# Designing a minibinder for a DUF6980 protein

The target is a DUF6980 domain-containing protein from Candidatus Paracaedibacteraceae bacterium.

Target sequence: MSQRILDLHEFFDKYPFKNQRNDFCCQDIYQQLLEQEVALYYNDTLRSFGIKILDGGTSYQQITYCPWCGNKLPKDVRDKFFDIIYDELNLDGPDDPKLPEEFKSREWWVKRGL

Starting binder: QKEIEKEAEELALESYKEMVKQYKFKGLGEGAEYFNEDGELKSKKVYKSEEYQMFYNYFLEELLEQ

This is the structural model for those sequences.
């Protein structure tokens, strides 16, 4: 018992979230990201959901509706991200070593109220 | 009681780190805000997350029932 980390899928099945995060439309899609055999992919920096392309990399086909609740997924922030990177920060791209840390997670779009 | 609370905190932080590892997305994920590359805590904001609080309360109740 004390030697094992919780089975997170079973844990969240039993203890569902009381507060829905603003980047998820429902509890189901959040839990499906923990399913190792479900090819759901999420890029939290861009707030973009997709079906993972099983090529060993990070490619995915973006989706716009949740397969579980049926609602339109929250708008991604991809265009805004690249506008900031190139126009506001004058960087060479998302791999620029000068990229502020907030742009390596959801932090930048949370801070900006997006 | 203070020892039980400390143990619950440690178990909750480890469970949070495991949760971050299990998410199947590229990029930094939420863990990048709170833990360094070695897995050490770099931000106390993790304690405000709903996930951490759920883990902490679960372990606290389990330890108090011993």
């Amino acid at each position: 018992m004390s030697q094992r980390i919780l089975d997170l899928h079973e844990f969240f099945d039993k203890y569902p979230f009381k507060n829905q995060r603003n980047d998820f439309c429902c509890q189901d899609i959040y839990q499906q990201l923990l399913e190792q055999e479900v090819a759901l992919y999420y890029n939290d920096t861009l707030r973009s959901f997709g079906i993972k392309i099983l090529d060993g990399g990070t490619s995915y086909q973006q989706i716009t509706y949740c397969p579980w609740c049926g609602n339109k997924l929250p708008k991604d922030v991809r265009d805004k991200f690249f506008d900031i990177i190139y126009d506001e920060l004058n960087l060479d791209g998302p791999d620029d070593p000068k990229l502020p840390e907030e742009f390596k997670s959801r932090e930048w779009w949370v801070k900006r109220g997006l | 009681q203070k020892e039980i609370e400390k143990e619950a905190e440690e178990l909750a932080l480890e469970s949070y780190k495991e949760m971050v590892k299990q998410y199947k997305f590229k990029g930094l994920g939420e863990g990048a805000e709170y833990f360094n590359e070695d897995g050490e805590l770099k931000s106390k904001k993790v304690y405000k997350s709903e996930e951490y609080q759920m883990f902490y309360n679960y372990f606290l109740e389990e330890l108090l029932e011993q």

All structures and binding effects here come from computer predictions, and none is a laboratory measurement.

1. What happens when the binder changes S to I at position 15, E to Y at 30 and F to V at 55? S15 grazes the target's L6 and L8, E30 forms salt bridges with its R21 and R106, and F55 rests against its L6, L8, F11 and F12. Together the changes are predicted to destabilize the complex, and the start remains the working design. No reliable binding arrangement emerges, though valine may be too small to fill F55's place.

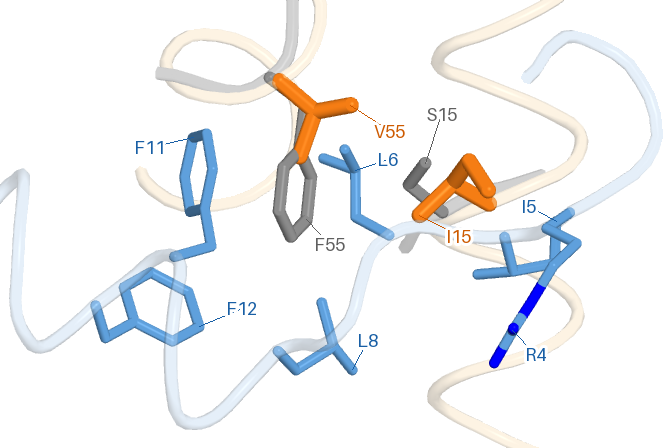
Changes F to V at 55 and S to I at 15 near target R4, I5, L6, L8, F11 and F12, with old side chains gray, new ones orange and target residues blue. In every panel, a dashed line is a polar contact in that particular model; the text follows the consensus of the predictions, so the two can differ.

2. How does F to M at position 59 fare? The binder's F59, in its third helix, leans on the target's L6. This change is predicted to destabilize the complex and is dropped. The binder's placement becomes uncertain. Methionine is also hydrophobic, so the ring's broad, rigid shape is probably what matters.

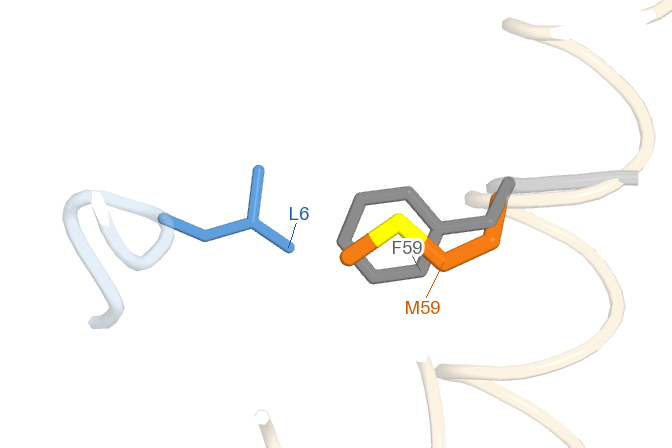
F to M at 59, beside target L6.

3. What about S to Q at position 15, K to R at 26 and E to Q at 50? S15 brushes the target's L6 and L8, K26 touches and hydrogen-bonds to its Y41, and E50 meets its F17 to N19 loop. The trio is predicted to stabilize the complex and becomes the working design. Q15 now lies against target L6 and L8 and hydrogen-bonds to L6's backbone, Q50 keeps the loop contacts, and R26 only skims Y41 and Y42. Glutamine's longer reach at 15 is a plausible explanation, but no change is tested alone.

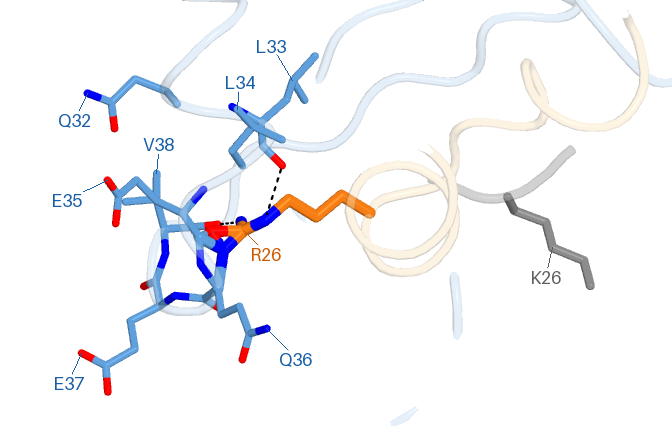
K to R at 26, with target residues Q32 through V38.

4. What follows from Y to V at position 23, L to A at 28 and E to K at 62? Y23 hydrogen-bonds to the target's Y30 and touches its L33 and L34, L28 grazes its D44, and E62 pairs with its R4. The complex is predicted to be destabilized, so all three are discarded. With no dependable structure, the causes are guesses: valine lacks tyrosine's ring and hydroxyl, and lysine may repel R4.

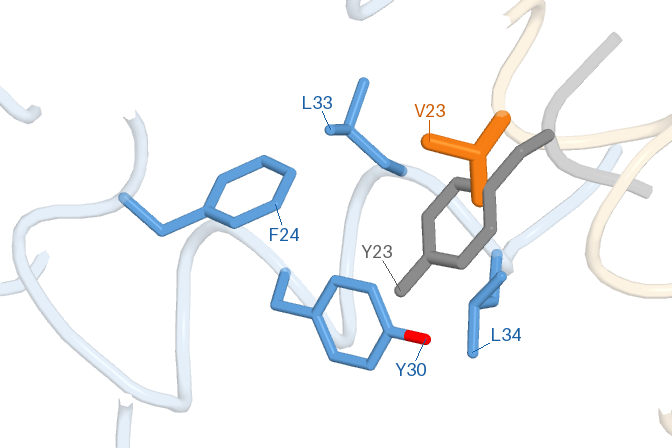
Y to V at 23, near target F24, Y30, L33 and L34.

5. How does the binder respond to E to L at position 33, E to R at 51 and Y to S at 58? E33 pairs with the target's R106, E51 bonds with its R21 and Y30, and Y58 covers its L6, F11 and Y15. The set is predicted to destabilize the complex severely and is left behind. The model cannot place this binder firmly. Putting arginine beside target R21 and removing a large ring could both contribute.

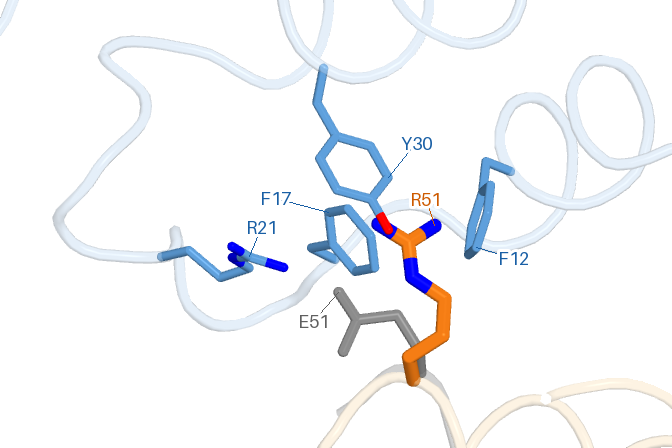
E to R at 51, among target F12, F17, R21 and Y30.

6. What does L to F at position 11 do? L11 sits in the binder's first helix and has no consistent contact with the target. Phenylalanine here is predicted to destabilize the complex, so leucine stays. The binding geometry becomes uncertain, and the contacts do not explain why.

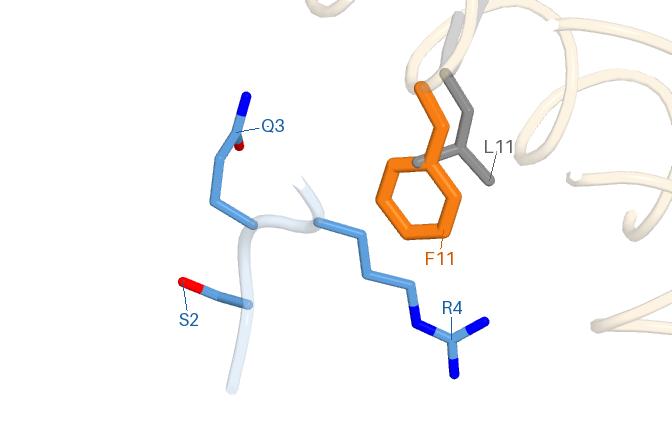
L to F at 11, with target S2, Q3 and R4.

7. What comes of Q to M at position 15, R to E at 26 and M to A at 54? Q15 bonds to the backbone of the target's L6, R26 skims its Y41 and Y42, and M54 nestles among its F11, F12, Y15 and F17. This candidate is predicted to destabilize the complex and is not kept. No trustworthy structure results, but alanine probably leaves a gap among those rings, and methionine cannot replace glutamine's side-chain hydrogen bonding.

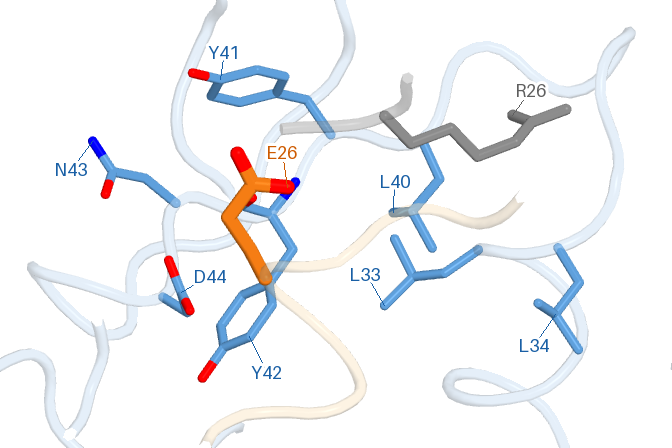
R to E at 26, near target L33, L34 and L40 through D44.

8. What if the same positions go Q to Y at 15, R to K at 26 and M to F at 54? The old residues again meet the target at L6 and L8, at Y41 and Y42, and at the aromatic cluster around F12. The prediction is a strongly destabilized complex, and the working design stands. The binder finds no convincing position. Lysine at 26 was accommodated in the start, so suspicion falls more on the new rings, which may crowd the interface.

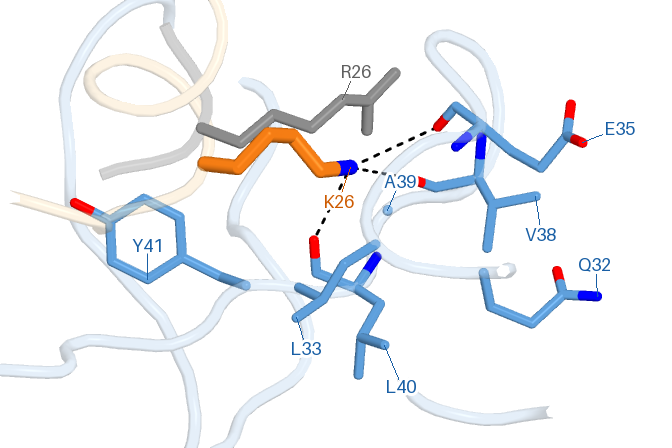
R to K at 26, near target L33, E35, V38, L40 and Y41.

9. Where do E to Y at position 18, Y to L at 23 and F to E at 55 lead? E18 touches the target's I5, Y23 its Y30, L33 and L34, and F55 its L8, F11 and F12. They are predicted to destabilize the complex greatly, and none is retained. Contacts cannot be read reliably, but a charge at 55 would likely be costly against such a hydrophobic surface.

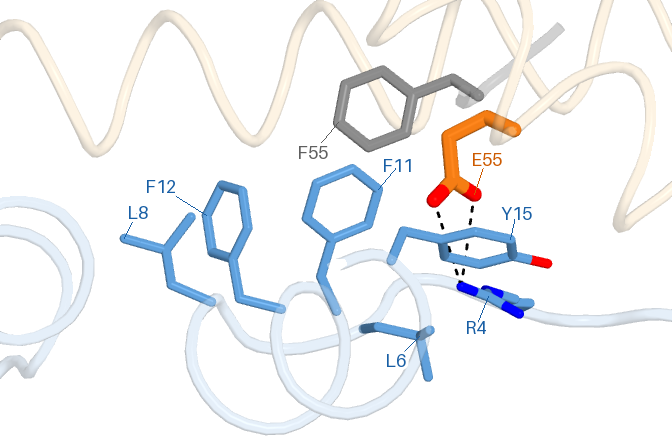
F to E at 55, facing target L6, L8, F11, F12 and Y15.

10. What is the effect of E to K at position 30? In a binder loop, E30 forms salt bridges with the target's R21 and R106 and a backbone hydrogen bond with its D44. Predicted stability is essentially unchanged, and E30 stays. K30 brings a positive charge near target R21 but hydrogen-bonds to target Y30. That bond may compensate, or the salt bridges may simply contribute little.

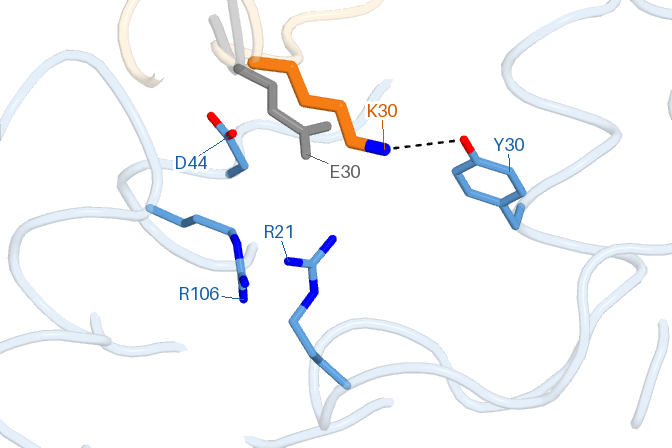
E to K at 30, with target R21, Y30, D44 and R106.

11. How about R to F at position 26? R26, at the end of the binder's first helix, only lightly contacts the target's Y41 and Y42. The swap is predicted to leave the complex about as stable, so arginine remains. F26 lies against target Y41 and T58 and bonds backbone to backbone with Y42. Meanwhile binder Q15, E30 and Q50 lose some contact, which may cancel the gain.

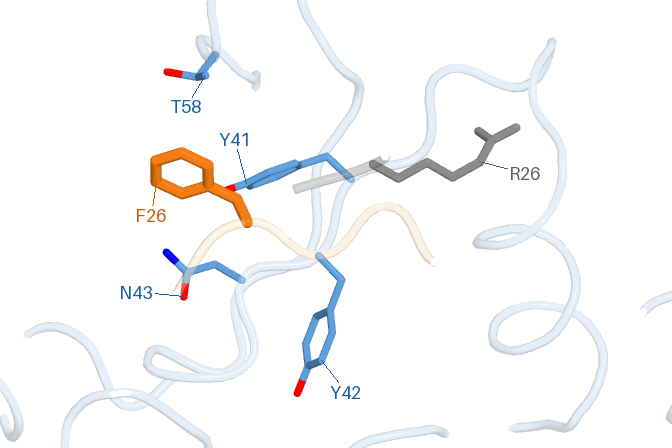
R to F at 26, beside target Y41, Y42, N43 and T58.

12. What results from Y to L at position 23, Q to A at 50 and F to I at 55? Y23 bonds to the target's Y30, Q50 to the backbone of its K18 and N19, and F55 sits against its L8, F11 and F12. A large destabilization of the complex is predicted, and the candidate is set aside. Its placement is unresolved. Losing two rings and a hydrogen-bonding amide offers several possible causes.

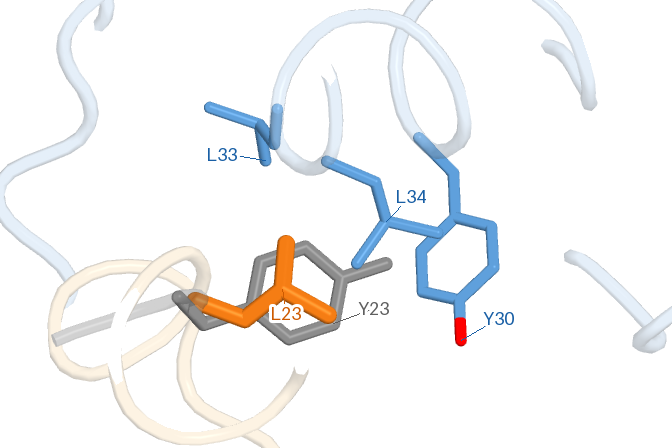
Y to L at 23, near target Y30, L33 and L34.

13. What does F to M at position 55 do on its own? F55 extends from the binder's third helix onto the target's L8, F11 and F12. Methionine is predicted to destabilize the complex sharply, so F55 stays. No well-defined complex emerges. This isolated change suggests that hydrophobicity is not enough and the ring's shape matters, consistent with the candidates carrying valine, glutamate or isoleucine here.

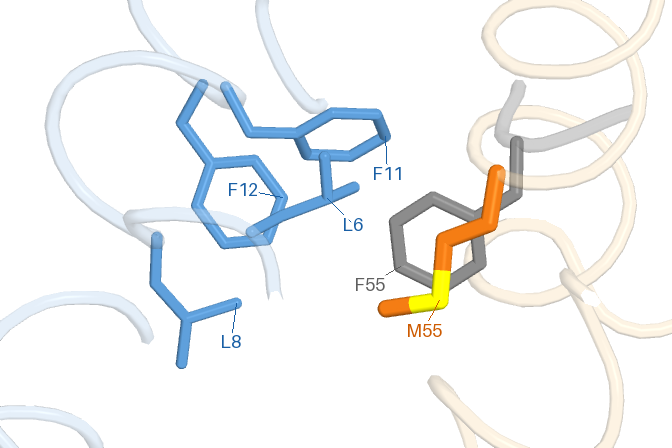
F to M at 55, against target L6, L8, F11 and F12.

14. And L to M at position 28? L28, in the loop after the binder's first helix, only grazes the target's D44. The change is predicted to stabilize the complex greatly and joins the working design. M28 settles against target Y42 and D44 and forms a backbone-to-backbone hydrogen bond with Y42. Its unbranched side chain probably lets the loop sit closer. The gain comes even though binder Y23 leaves target L33 and L34, and binder K42 loses its salt bridge with target E101.

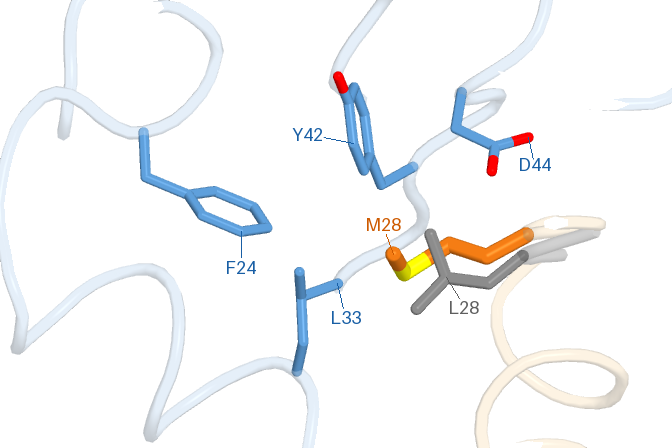
L to M at 28, with target F24, L33, Y42 and D44.

15. What happens with Q to W at position 22? Q22, in the binder's first helix, touches the target's L8. Tryptophan is predicted to stabilize the complex and is carried forward. W22 keeps that contact, extends to target L34 and Q36, and hydrogen-bonds to the backbone of L33. The site seems to suit a broad ring system that can both cover leucines and donate a hydrogen bond.

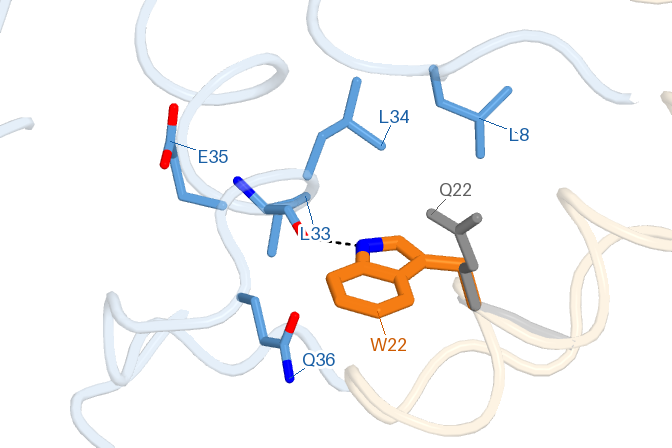
Q to W at 22, near target L8 and L33 through Q36.

16. How does E to K at position 18 turn out? The binder's E18 rests against the target's I5. Reversing the charge is predicted to destabilize the complex, so glutamate is kept. K18 only brushes I5. The looser contact may be responsible, although no salt bridge is lost that would explain a preference for negative charge.

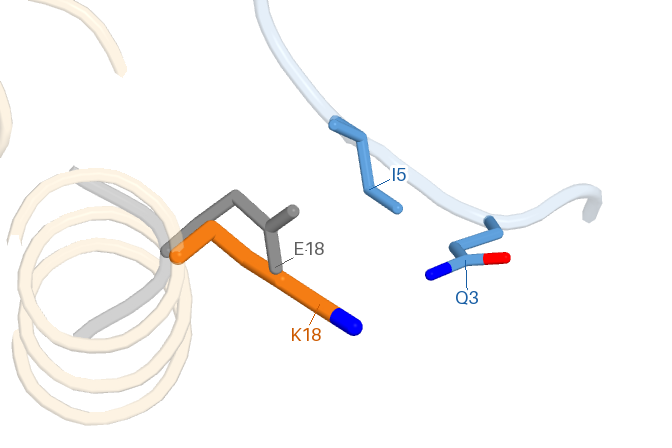
E to K at 18, beside target Q3 and I5.

17. What about E to S at position 33? The binder's E33 now touches the target's E101 and lies near the similarly charged E107. The complex is predicted to be neither stabilized nor destabilized appreciably, and E33 remains. S33 keeps the E101 contact and removes the like-charge pairing. Any benefit may be offset as binder M19 loses target F12 and binder Q50 loses a bond to target N19.

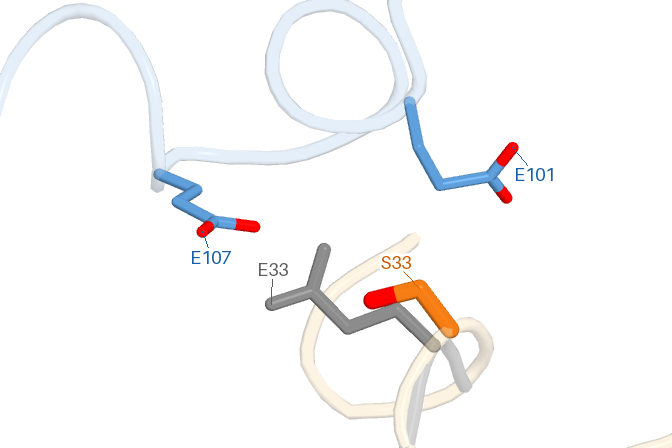
E to S at 33, with target E101 and E107.

18. What follows from Y to F at position 23, G to Y at 27 and Y to I at 58? Y23 hydrogen-bonds to the target's Y30, G27 skims its Y41 to D44 stretch, and Y58 covers its L6, F11 and Y15. These changes are predicted to destabilize the complex heavily and are discarded. The model settles on no clear arrangement. A lost hydroxyl at 23, crowding at 27 and a missing ring at 58 are all plausible causes.

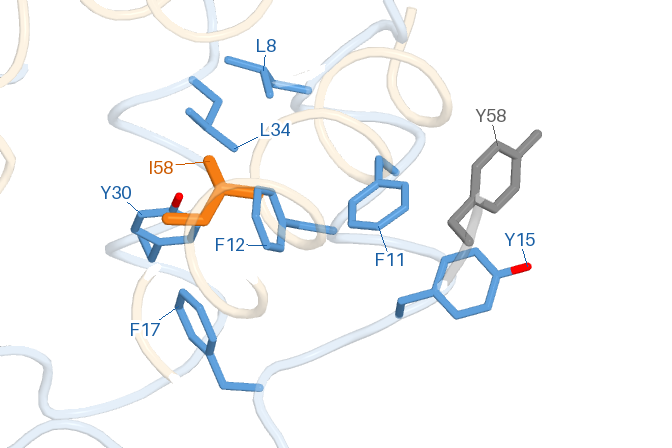
Y to I at 58, with target L8, F11, F12, Y15 and F17.

19. What does E to D at position 14 do? E14, in the binder's first helix, makes only glancing contact with the target's I5. Predicted stability hardly moves, and the working design keeps glutamate. D14 grazes I5 in the same way, probably because this position lies at the rim of the interface.

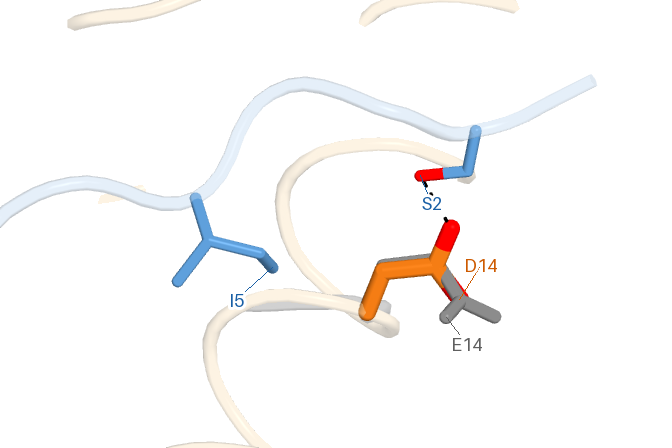
E to D at 14, near target S2 and I5.

The best design overall is candidate 15, which carries Q15, W22, R26, M28 and Q50. Its interface is modelled with confidence, and it is predicted to form a far more stable complex than the start.

Final binder: QKEIEKEAEELALEQYKEMVKWYKFRGMGEGAEYFNEDGELKSKKVYKSQEYQMFYNYFLEELLEQ

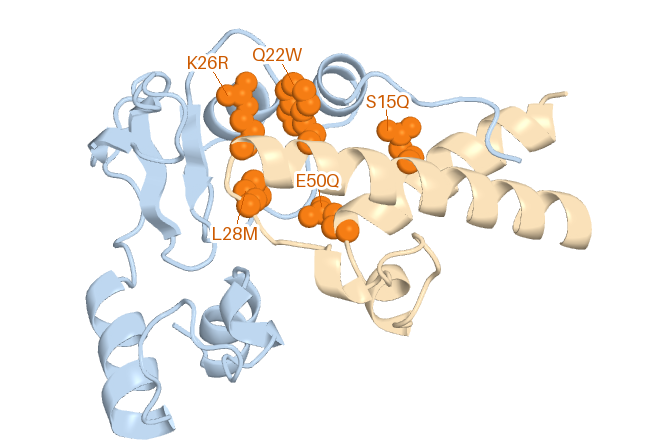
The final complex, with the target pale blue, the binder pale orange and side chains that differ from the start as orange spheres.

So what does this target want? The predictions favor large hydrophobic side chains over its L6, L8, F11, F12, Y15 and F17, supplied by the binder's M19, M54, F55, Y58 and F59. Phenylalanine at 55 and 59 has the most direct support, since even methionine falls short at each. They also favor methionine at binder position 28 against target Y42 and D44, and tryptophan at 22 bridging target L8 and L34.

Around these, the favored design uses polar groups to grip the target's backbone: Q15 at L6, Q50 at K18 and N19, and R26, in the final model, along the L33 to L40 stretch. Binder Y23 bonds to target Y30, while binder E51 and E62 pair with target R21 and R4. These roles are less certain, because most were probed only in combination and phenylalanine does about as well at 26.

Binder positions 14, 30 and 33 tolerate the alternatives tried. The predictions argue against removing the third helix's contacting rings, placing charge on the hydrophobic patch, or introducing phenylalanine at 11 or lysine at 18.